The starting design is a minibinder of 86 residues in three helices, and the model finds no convincing way to seat it on its target, a VOC domain-containing protein from Amycolatopsis.

Target sequence: MTIEAVYLETHNWGKTAQFFQALGFELDFATDHNSGLLRNGDGPYVFVAEVPESRPTGMKIVLKGKEVTPDVEVVSPFEDTHFGTREMTVRDPDGREWILQAGS

Starting design: MSEETKKNRKAIFNLFLDAFEEKLEEIKEKLKAKGLSDKQIDEFVDEAYSDYHIKFFRKLKKILPSEAKKVIKEFLKGLEEEAKKQ

Co-folded model of the target and the binder:
């Protein structure tokens, strides 16, 4: 398993994009919806999206690798998604959910 | 990534987000008509926005420009089906 992407929610897209650019990330593109994709070299993507101030910001990590039967708490076993991927969701010891993506 | 590839991905994602937000406004009105509270509608919208943002982003690498409208239509159909379950 490797980290494919990080989805990061923010209350301020512009300042968060500047934060990552100051750390050496490049803005691959920005949408017209206060969101965008940042990358540093061949590393995983960081996709940043602005959410309303009434909503707590969150973060989700997408892992990519072979389908496995891990010795962890499984929220959803590997199943086909509507979008042609096979995904499993697992939970870490602190209750965070992780998405494991496999296949084409 | 080439500048042409970045331009294509930006254009496809903007096309999706424009259509997605328009569809989401339509769904809000339908859910309100069904009797859902503003809080229930806001929770659905927040969940859908995050979920579909992530899912479309992950698909983006595999979308040919010629397929963009078809793929977007499929995503929006999935959103409509989820709304009907409310």
């Amino acid at each position: 398993m490797t980290i494919e992407a990080v989805y990061l929610e923010t209350h301020n897209w512009g300042k968060t994009a500047q934060f990552f650019q100051a750390l050496g990330f490049e803005l691959d593109f920005a949408t017209d919806h206060n969101s965008g994709l940042l990358r540093n070299g061949d590393g995983p993507y960081v996709f940043v999206a602005e959410v309303p101030e009434s909503r707590p910001t969150g973060m989700k990590i997408v892992l990519k690798g072979k389908e496995v039967t891990p010795d962890v708490e499984v929220v959803s076993p590997f199943e086909d998604t509507h979008f042609g991927t096979r995904e499993m969701t697992v939970r870490d010891p602190d209750g965070r959910e992780w998405i494991l993506q496999a296949g084409s | 990534m080439s500048e042409e590839t970045k331009k294509n991905r930006k254009a496809i994602f903007n096309l999706f987000l424009d259509a997605f937000e328009e569809k989401l406004e339509e769904i809000k009105e339908k859910l309100k008509a069904k009797g859902l509270s503003d809080k229930q509608i806001d929770e659905f919208v927040d969940e859908a926005y995050s979920d579909y943002h992530i899912k479309f982003f992950r698909k983006l690498k595999k979308i040919l420009p010629s397929e963009a409208k078809k793929v977007i239509k499929e995503f929006l159909k999935g959103l409509e089906e989820e709304a009907k379950k409310q």

Every structure and outcome here is a computer prediction, not a laboratory measurement. Each variant is made from, and compared with, the best design so far, called the template.

## Variant 1: K6G+F13K

Binder K6 and F13 lie in helix 1, with no reliable contacts. In the model, does K6G+F13K tighten or loosen the complex?

Prediction: It loosens it. The pose stays uncertain, so contacts offer no explanation.

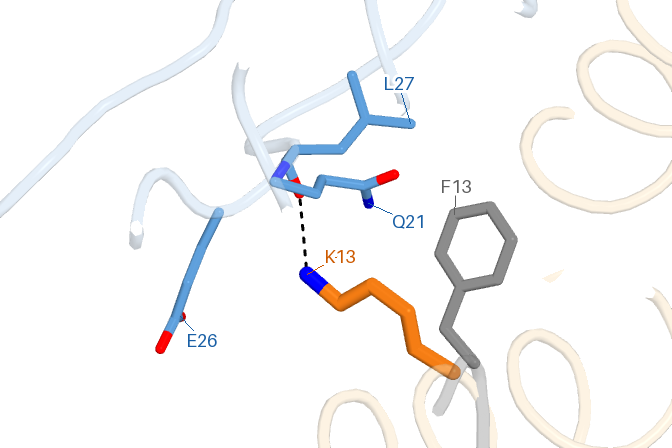
F13K near target Q21, E26 and L27, with the old binder laid onto the new pose; old side chains are gray, new ones orange and target residues blue. In every panel, a dashed line is a polar contact in that particular model; the text follows the consensus of the predictions, so the two can differ.

## Variant 2: F75Y

F75Y adds a hydroxyl to a helix 3 ring with no known partner. Would this variant bind more weakly than the template, or more strongly?

Prediction: More weakly, most likely. The binder still has no settled position.

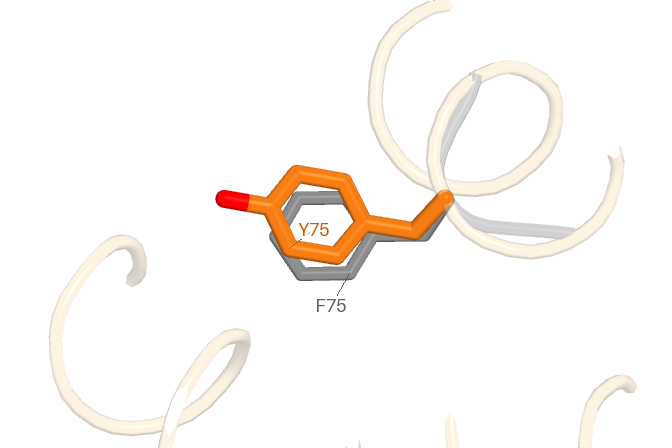
F75Y, with the old binder laid onto the new pose and no target residue close enough to draw.

## Variant 3: E74R

E74R reverses the charge next door, also without established contacts. Is complex formation favoured or disfavoured?

Prediction: Disfavoured. No dependable interface appears to show why.

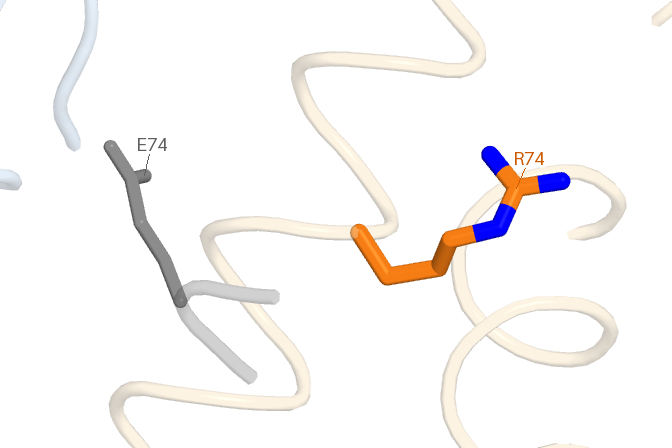
E74R, with the old binder overlaid on the new pose and no target residue in range.

## Variant 4: H53N

H53N swaps a helix 2 ring, its partners unknown, for a small amide. Does the modelled complex tighten or loosen?

Prediction: It loosens. The placement remains unresolved.

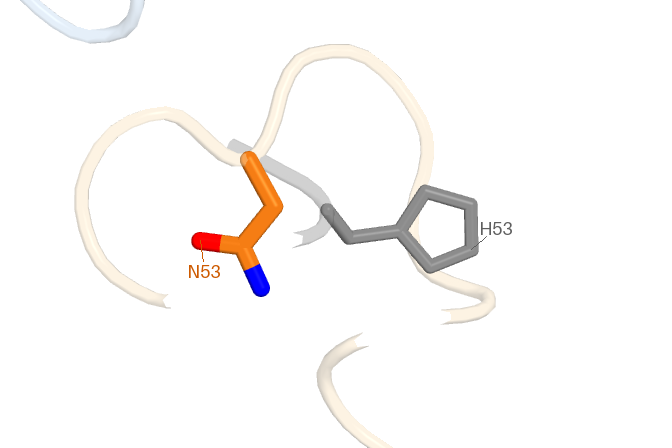
H53N, with the old binder overlaid on the new pose and no target residue nearby.

## Variant 5: E74M

E74M replaces the helix 3 acid, still without a defined partner, with a hydrophobic chain. Would binding be weaker or stronger?

Prediction: Weaker, most likely. Like arginine, methionine yields no trustworthy pose.

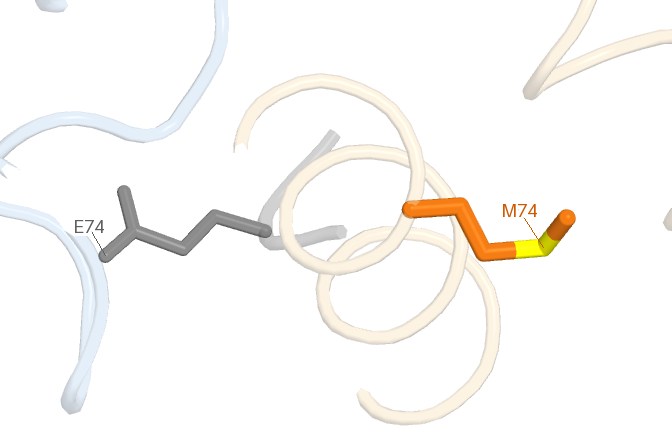
E74M, with the old binder laid onto the new pose and no target residue in range.

## Variant 6: L17F+E21R

These edits enlarge a hydrophobic residue and reverse a charge in helix 1, where no contacts are established. Do they favour or disfavour the complex?

Prediction: They disfavour it. Without a firm pose, the cause is unclear.

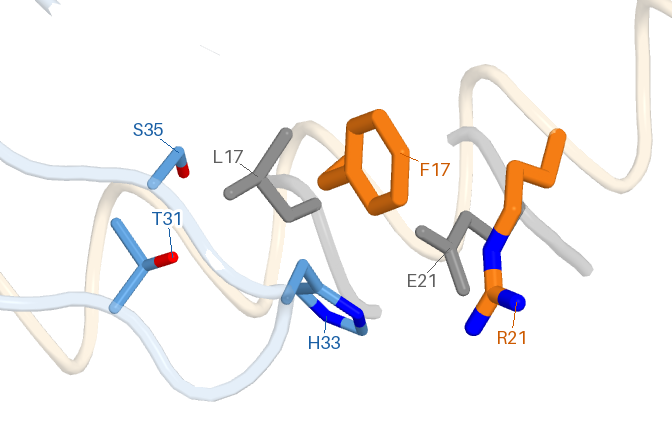
L17F+E21R with target T31, H33 and S35.

## Variant 7: F57N

F57N makes an aromatic position in helix 2 small and polar; its contacts are also undefined. Does the modelled complex tighten or loosen?

Prediction: It loosens. The pose is still doubtful, so the template remains the starting design.

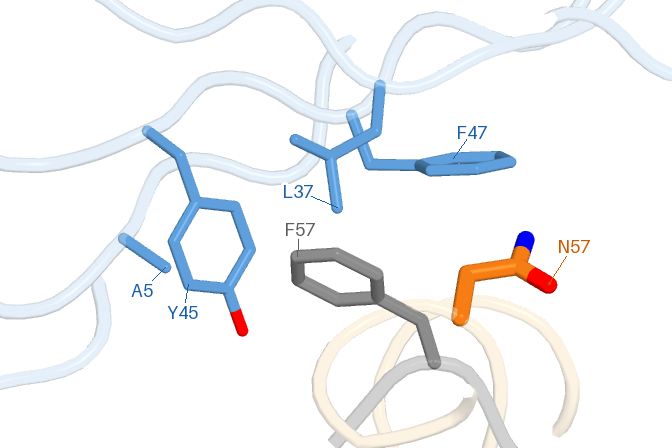
F57N with target A5, L37, Y45 and F47.

## Variant 8: R9N

R9N replaces a long, positive side chain in helix 1, with no reliable partner, by a short, neutral one. Would binding be weaker or stronger?

Prediction: Much stronger, most likely. A well-defined pose emerges, with binder N9 against target F29. Arginine's length or charge may have kept the helix from settling there. This variant becomes the template.

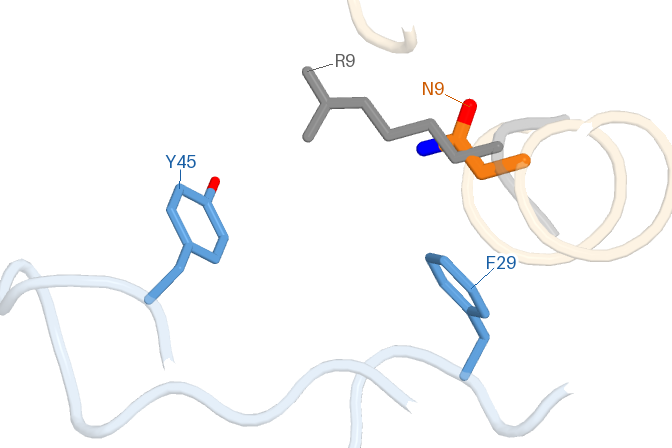
R9N with target F29 and Y45.

## Variant 9: D46G+R58L

In helix 2, D46 forms a salt bridge and a backbone hydrogen bond with target R55. Binder R58 pairs with target E4, rests on V62 and Q101, and hydrogen-bonds to the latter. Does D46G+R58L favour or disfavour the complex?

Prediction: It favours it. G46 only grazes target R55, and L58 lies against target V62. Leucine may suit that nonpolar neighbour well enough to offset the lost salt bridges, though neither edit is tested alone. Both are carried forward.

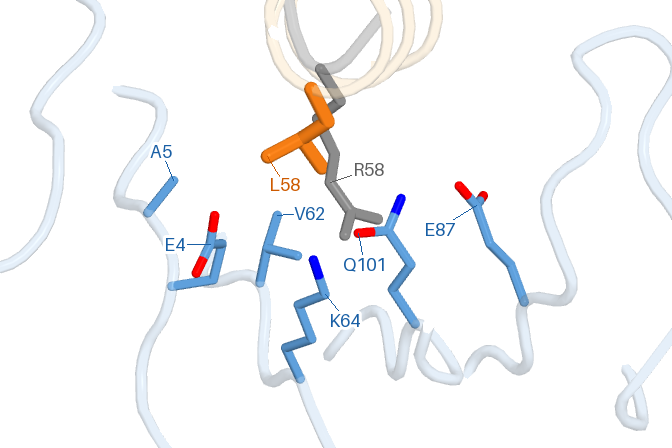
R58L with target E4, A5, V62, K64, E87 and Q101.

## Variant 10: F57M

Binder F57 sits against target L37, Y45 and F47. Does F57M tighten or loosen the modelled complex?

Prediction: It tightens it. M57 meets target A5, L37 and F47, and binder Y49 gains a hydrogen bond to the backbone of target E50. Methionine probably fits this hydrophobic patch more flexibly than a ring, while keeping the nonpolar character asparagine lacked. F57M joins the template.

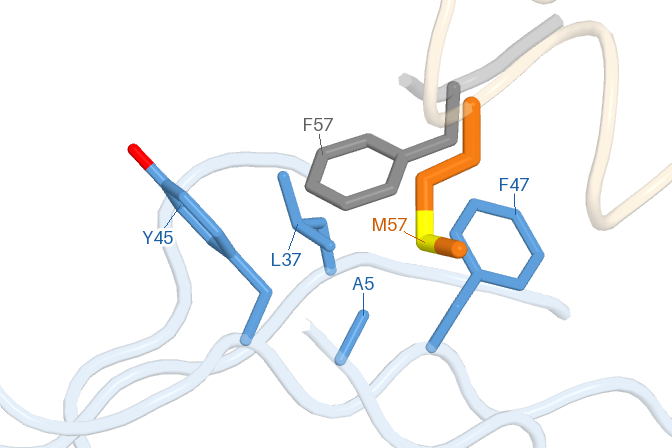
F57M with target A5, L37, Y45 and F47.

## Variant 11: D18Y

In helix 1, D18 hydrogen-bonds to target H33. Would the D18Y variant bind more weakly or more strongly?

Prediction: More weakly, most likely. Y18 leans on the histidine without that bond. Tyrosine may be too bulky beside this target loop.

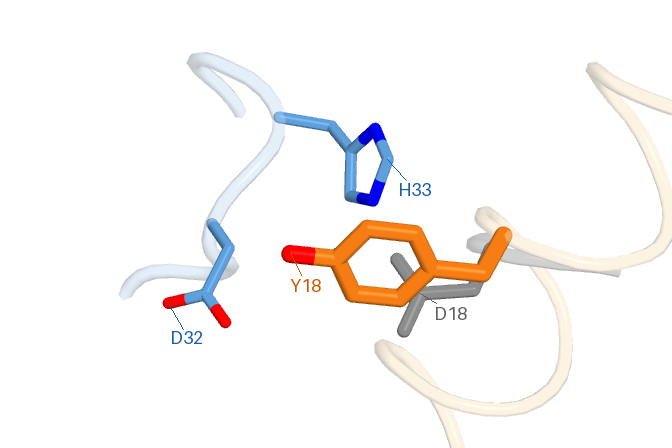
D18Y with target D32 and H33.

## Variant 12: L17F+K55Q

Binder L17 nestles against target T31 and H33, while K55 in helix 2 just brushes target F83 and E87. Is complex formation favoured or disfavoured by L17F+K55Q?

Prediction: Strongly disfavoured. Q55 rests on target F83 and hydrogen-bonds to E87 and Q101, but binder F17 and N14 lose target T31, and binder E21 loses target H33. The disturbance along helix 1 seems to outweigh the new bonds.

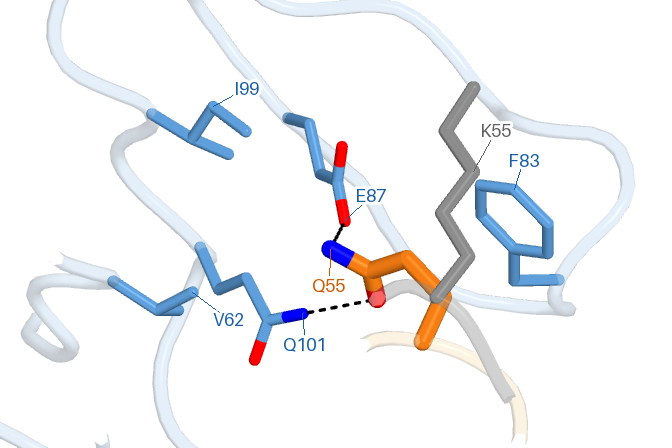
K55Q with target V62, F83, E87, I99 and Q101.

## Variant 13: L17F

Now L17F comes alone, replacing the leucine that touches target T31 and H33. Does the modelled complex tighten or loosen?

Prediction: It loosens greatly. F17 keeps only target H33, binder E21 again loses that histidine, and binder F13 leaves target F29. The larger ring probably pushes helix 1 out of place, which could account for the previous variant too.

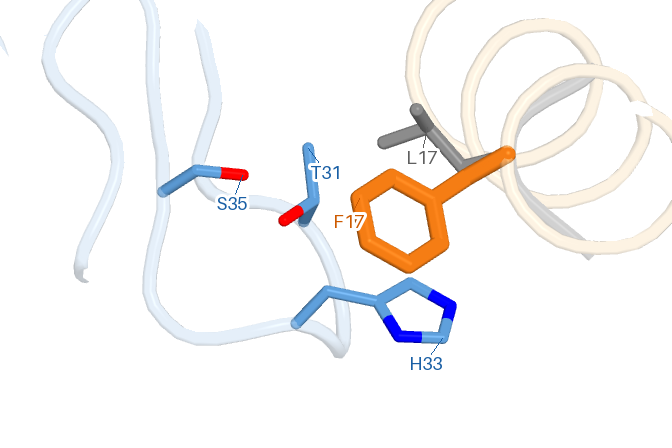
L17F with target T31, H33 and S35.

## Variant 14: I54S

I54 in helix 2 lies against target Y7, K60 and I99. Would the I54S variant bind more weakly or more strongly?

Prediction: More weakly, most likely. S54 reaches only target Y7, and neighbouring contacts rearrange. Serine is probably too small and polar to cover the strand surface that isoleucine fills.

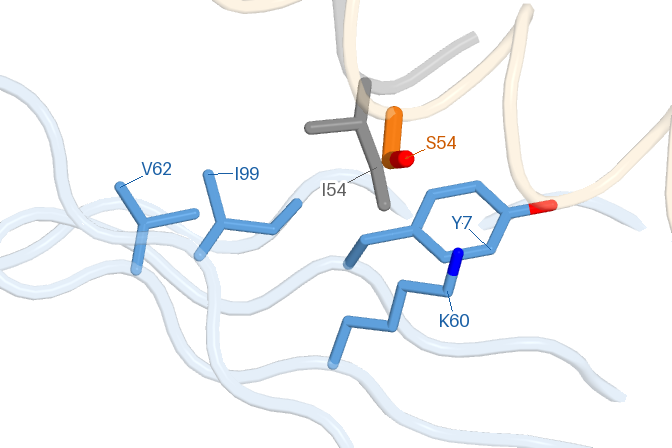
I54S with target Y7, K60, V62 and I99.

## Variant 15: K59H

K59 in helix 2 rests on target F83 and hydrogen-bonds to its backbone. Does K59H favour or disfavour the complex?

Prediction: Neither; formation is about the same. H59 keeps the packing without the bond, and binder Y49 loses its bond to target E50, suggesting that neither bond is essential. The template keeps lysine.

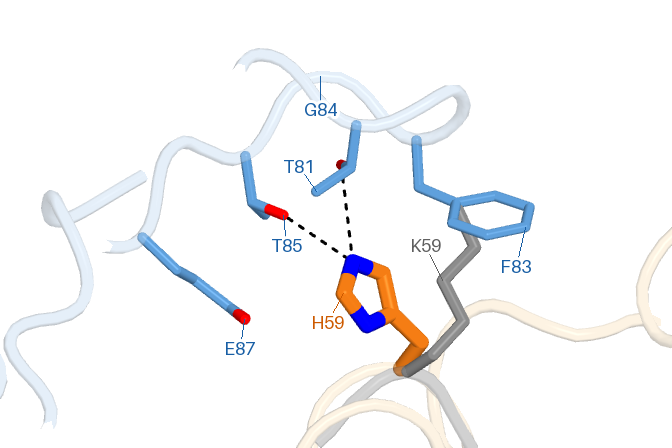
K59H with target T81, F83, G84, T85 and E87.

## Variant 16: S50Y+F75Y

Binder S50 in helix 2 touches target Y7, and binder F75 touches target F83. Does S50Y+F75Y tighten or loosen the modelled complex?

Prediction: It loosens it greatly. Both tyrosines keep those partners, Y50 also reaches target K60, and binder Y49 loses its bond to target E50. Crowding at position 50 is plausible, but F75Y also fared worse on the starting design, so the blame cannot be assigned.

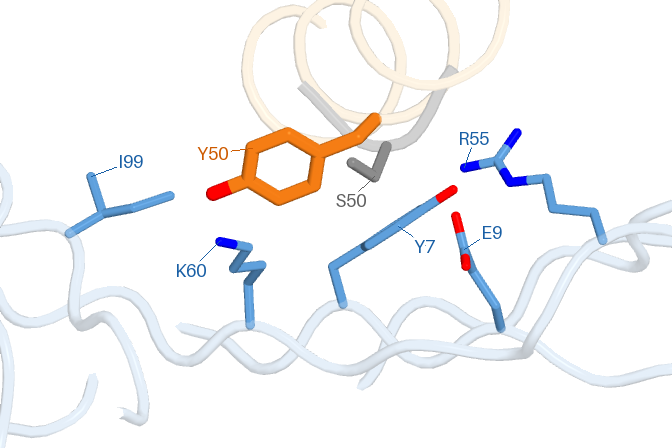
S50Y with target Y7, E9, R55, K60 and I99.

## Variant 17: D18H+E74Q

Binder D18 hydrogen-bonds to target H33, and binder E74 skims target H82 and F83. Would the D18H+E74Q variant bind more weakly or more strongly?

Prediction: Probably neither; roughly equal. H18 only grazes target H33, and Q74 stays peripheral. Unless the edits offset each other, the lost bond alone is unlikely to explain the D18Y result. Neither edit is kept.

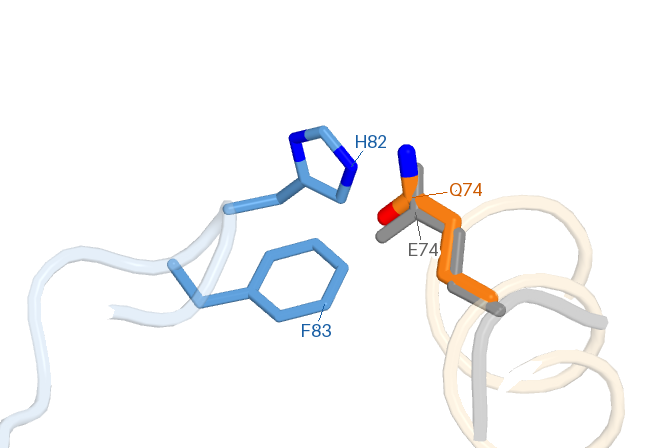
E74Q with target H82 and F83.

## Variant 18: Y49F+K61P

In helix 2, Y49 lies against target V51 and R55 and hydrogen-bonds to the backbone of target E50. Binder K61 has only a glancing contact with target E4. Does Y49F+K61P favour or disfavour the complex?

Prediction: It favours it. F49 settles on target A49 and V51, while P61 makes no lasting contact. Binder S50 gains a hydrogen bond to target E9, and binder M57 shifts from target A5 toward Y7 and Y45. A nonpolar ring may suit this spot, or proline may reshape the helix end; their effects cannot be separated. Both edits are kept.

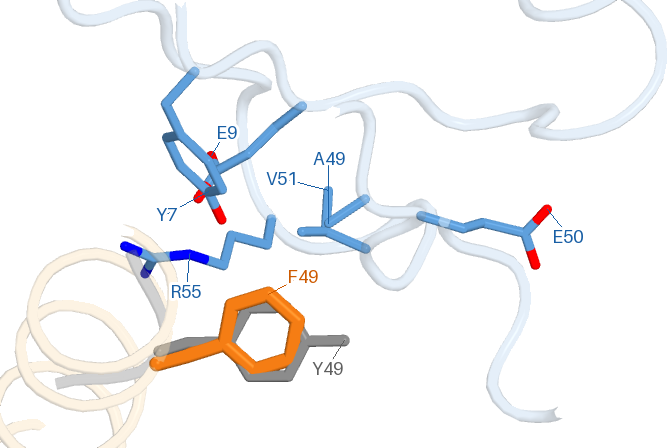
Y49F with target Y7, E9, A49, E50, V51 and R55.

## What the predictions favour

The best design carries R9N+D46G+Y49F+F57M+R58L+K61P. It has a confidently modelled interface and is predicted to bind far better than the start.

Final design: MSEETKKNNKAIFNLFLDAFEEKLEEIKEKLKAKGLSDKQIDEFVGEAFSDYHIKFMLKLPKILPSEAKKVIKEFLKGLEEEAKKQ

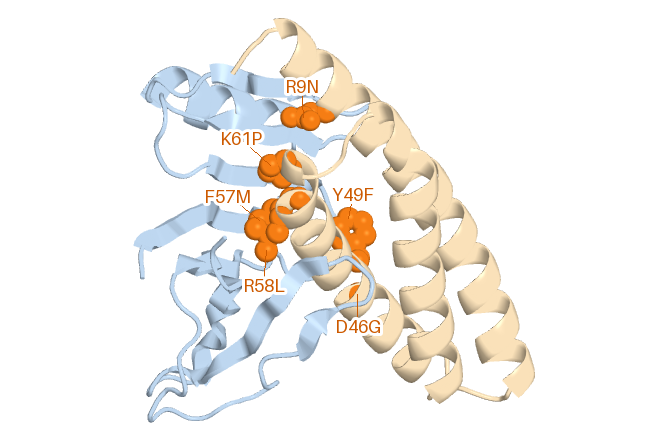
The final complex, with the target pale blue, the binder pale orange and side chains that differ from the start as orange spheres.

Along helix 1, the predictions favour a short, neutral residue at binder position 9 beside target F29, and leucine at 17 against target T31 and H33. Binder F13 covers target F29, T31 and F47, while binder N14, D18 and E21 hydrogen-bond to the target's D32 and H33.

Along helix 2, they favour hydrophobic side chains over the target's strands: isoleucine at 54 on Y7, K60 and I99, and methionine at 57 on Y7, Y45 and F47. Leucine at 58 on target V62 and phenylalanine at 49 on target A49 and V51 also appear suitable, though each arrived with another edit. Binder K59 and F75 meet target F83, and position 59 tolerates histidine.

The predictions argue against arginine at binder position 9, phenylalanine at 17, tyrosine at 18, a small polar residue at 54 or 57, and tyrosines at 50 and 75 together. In these models, a side chain's fit generally matters more than any single hydrogen bond.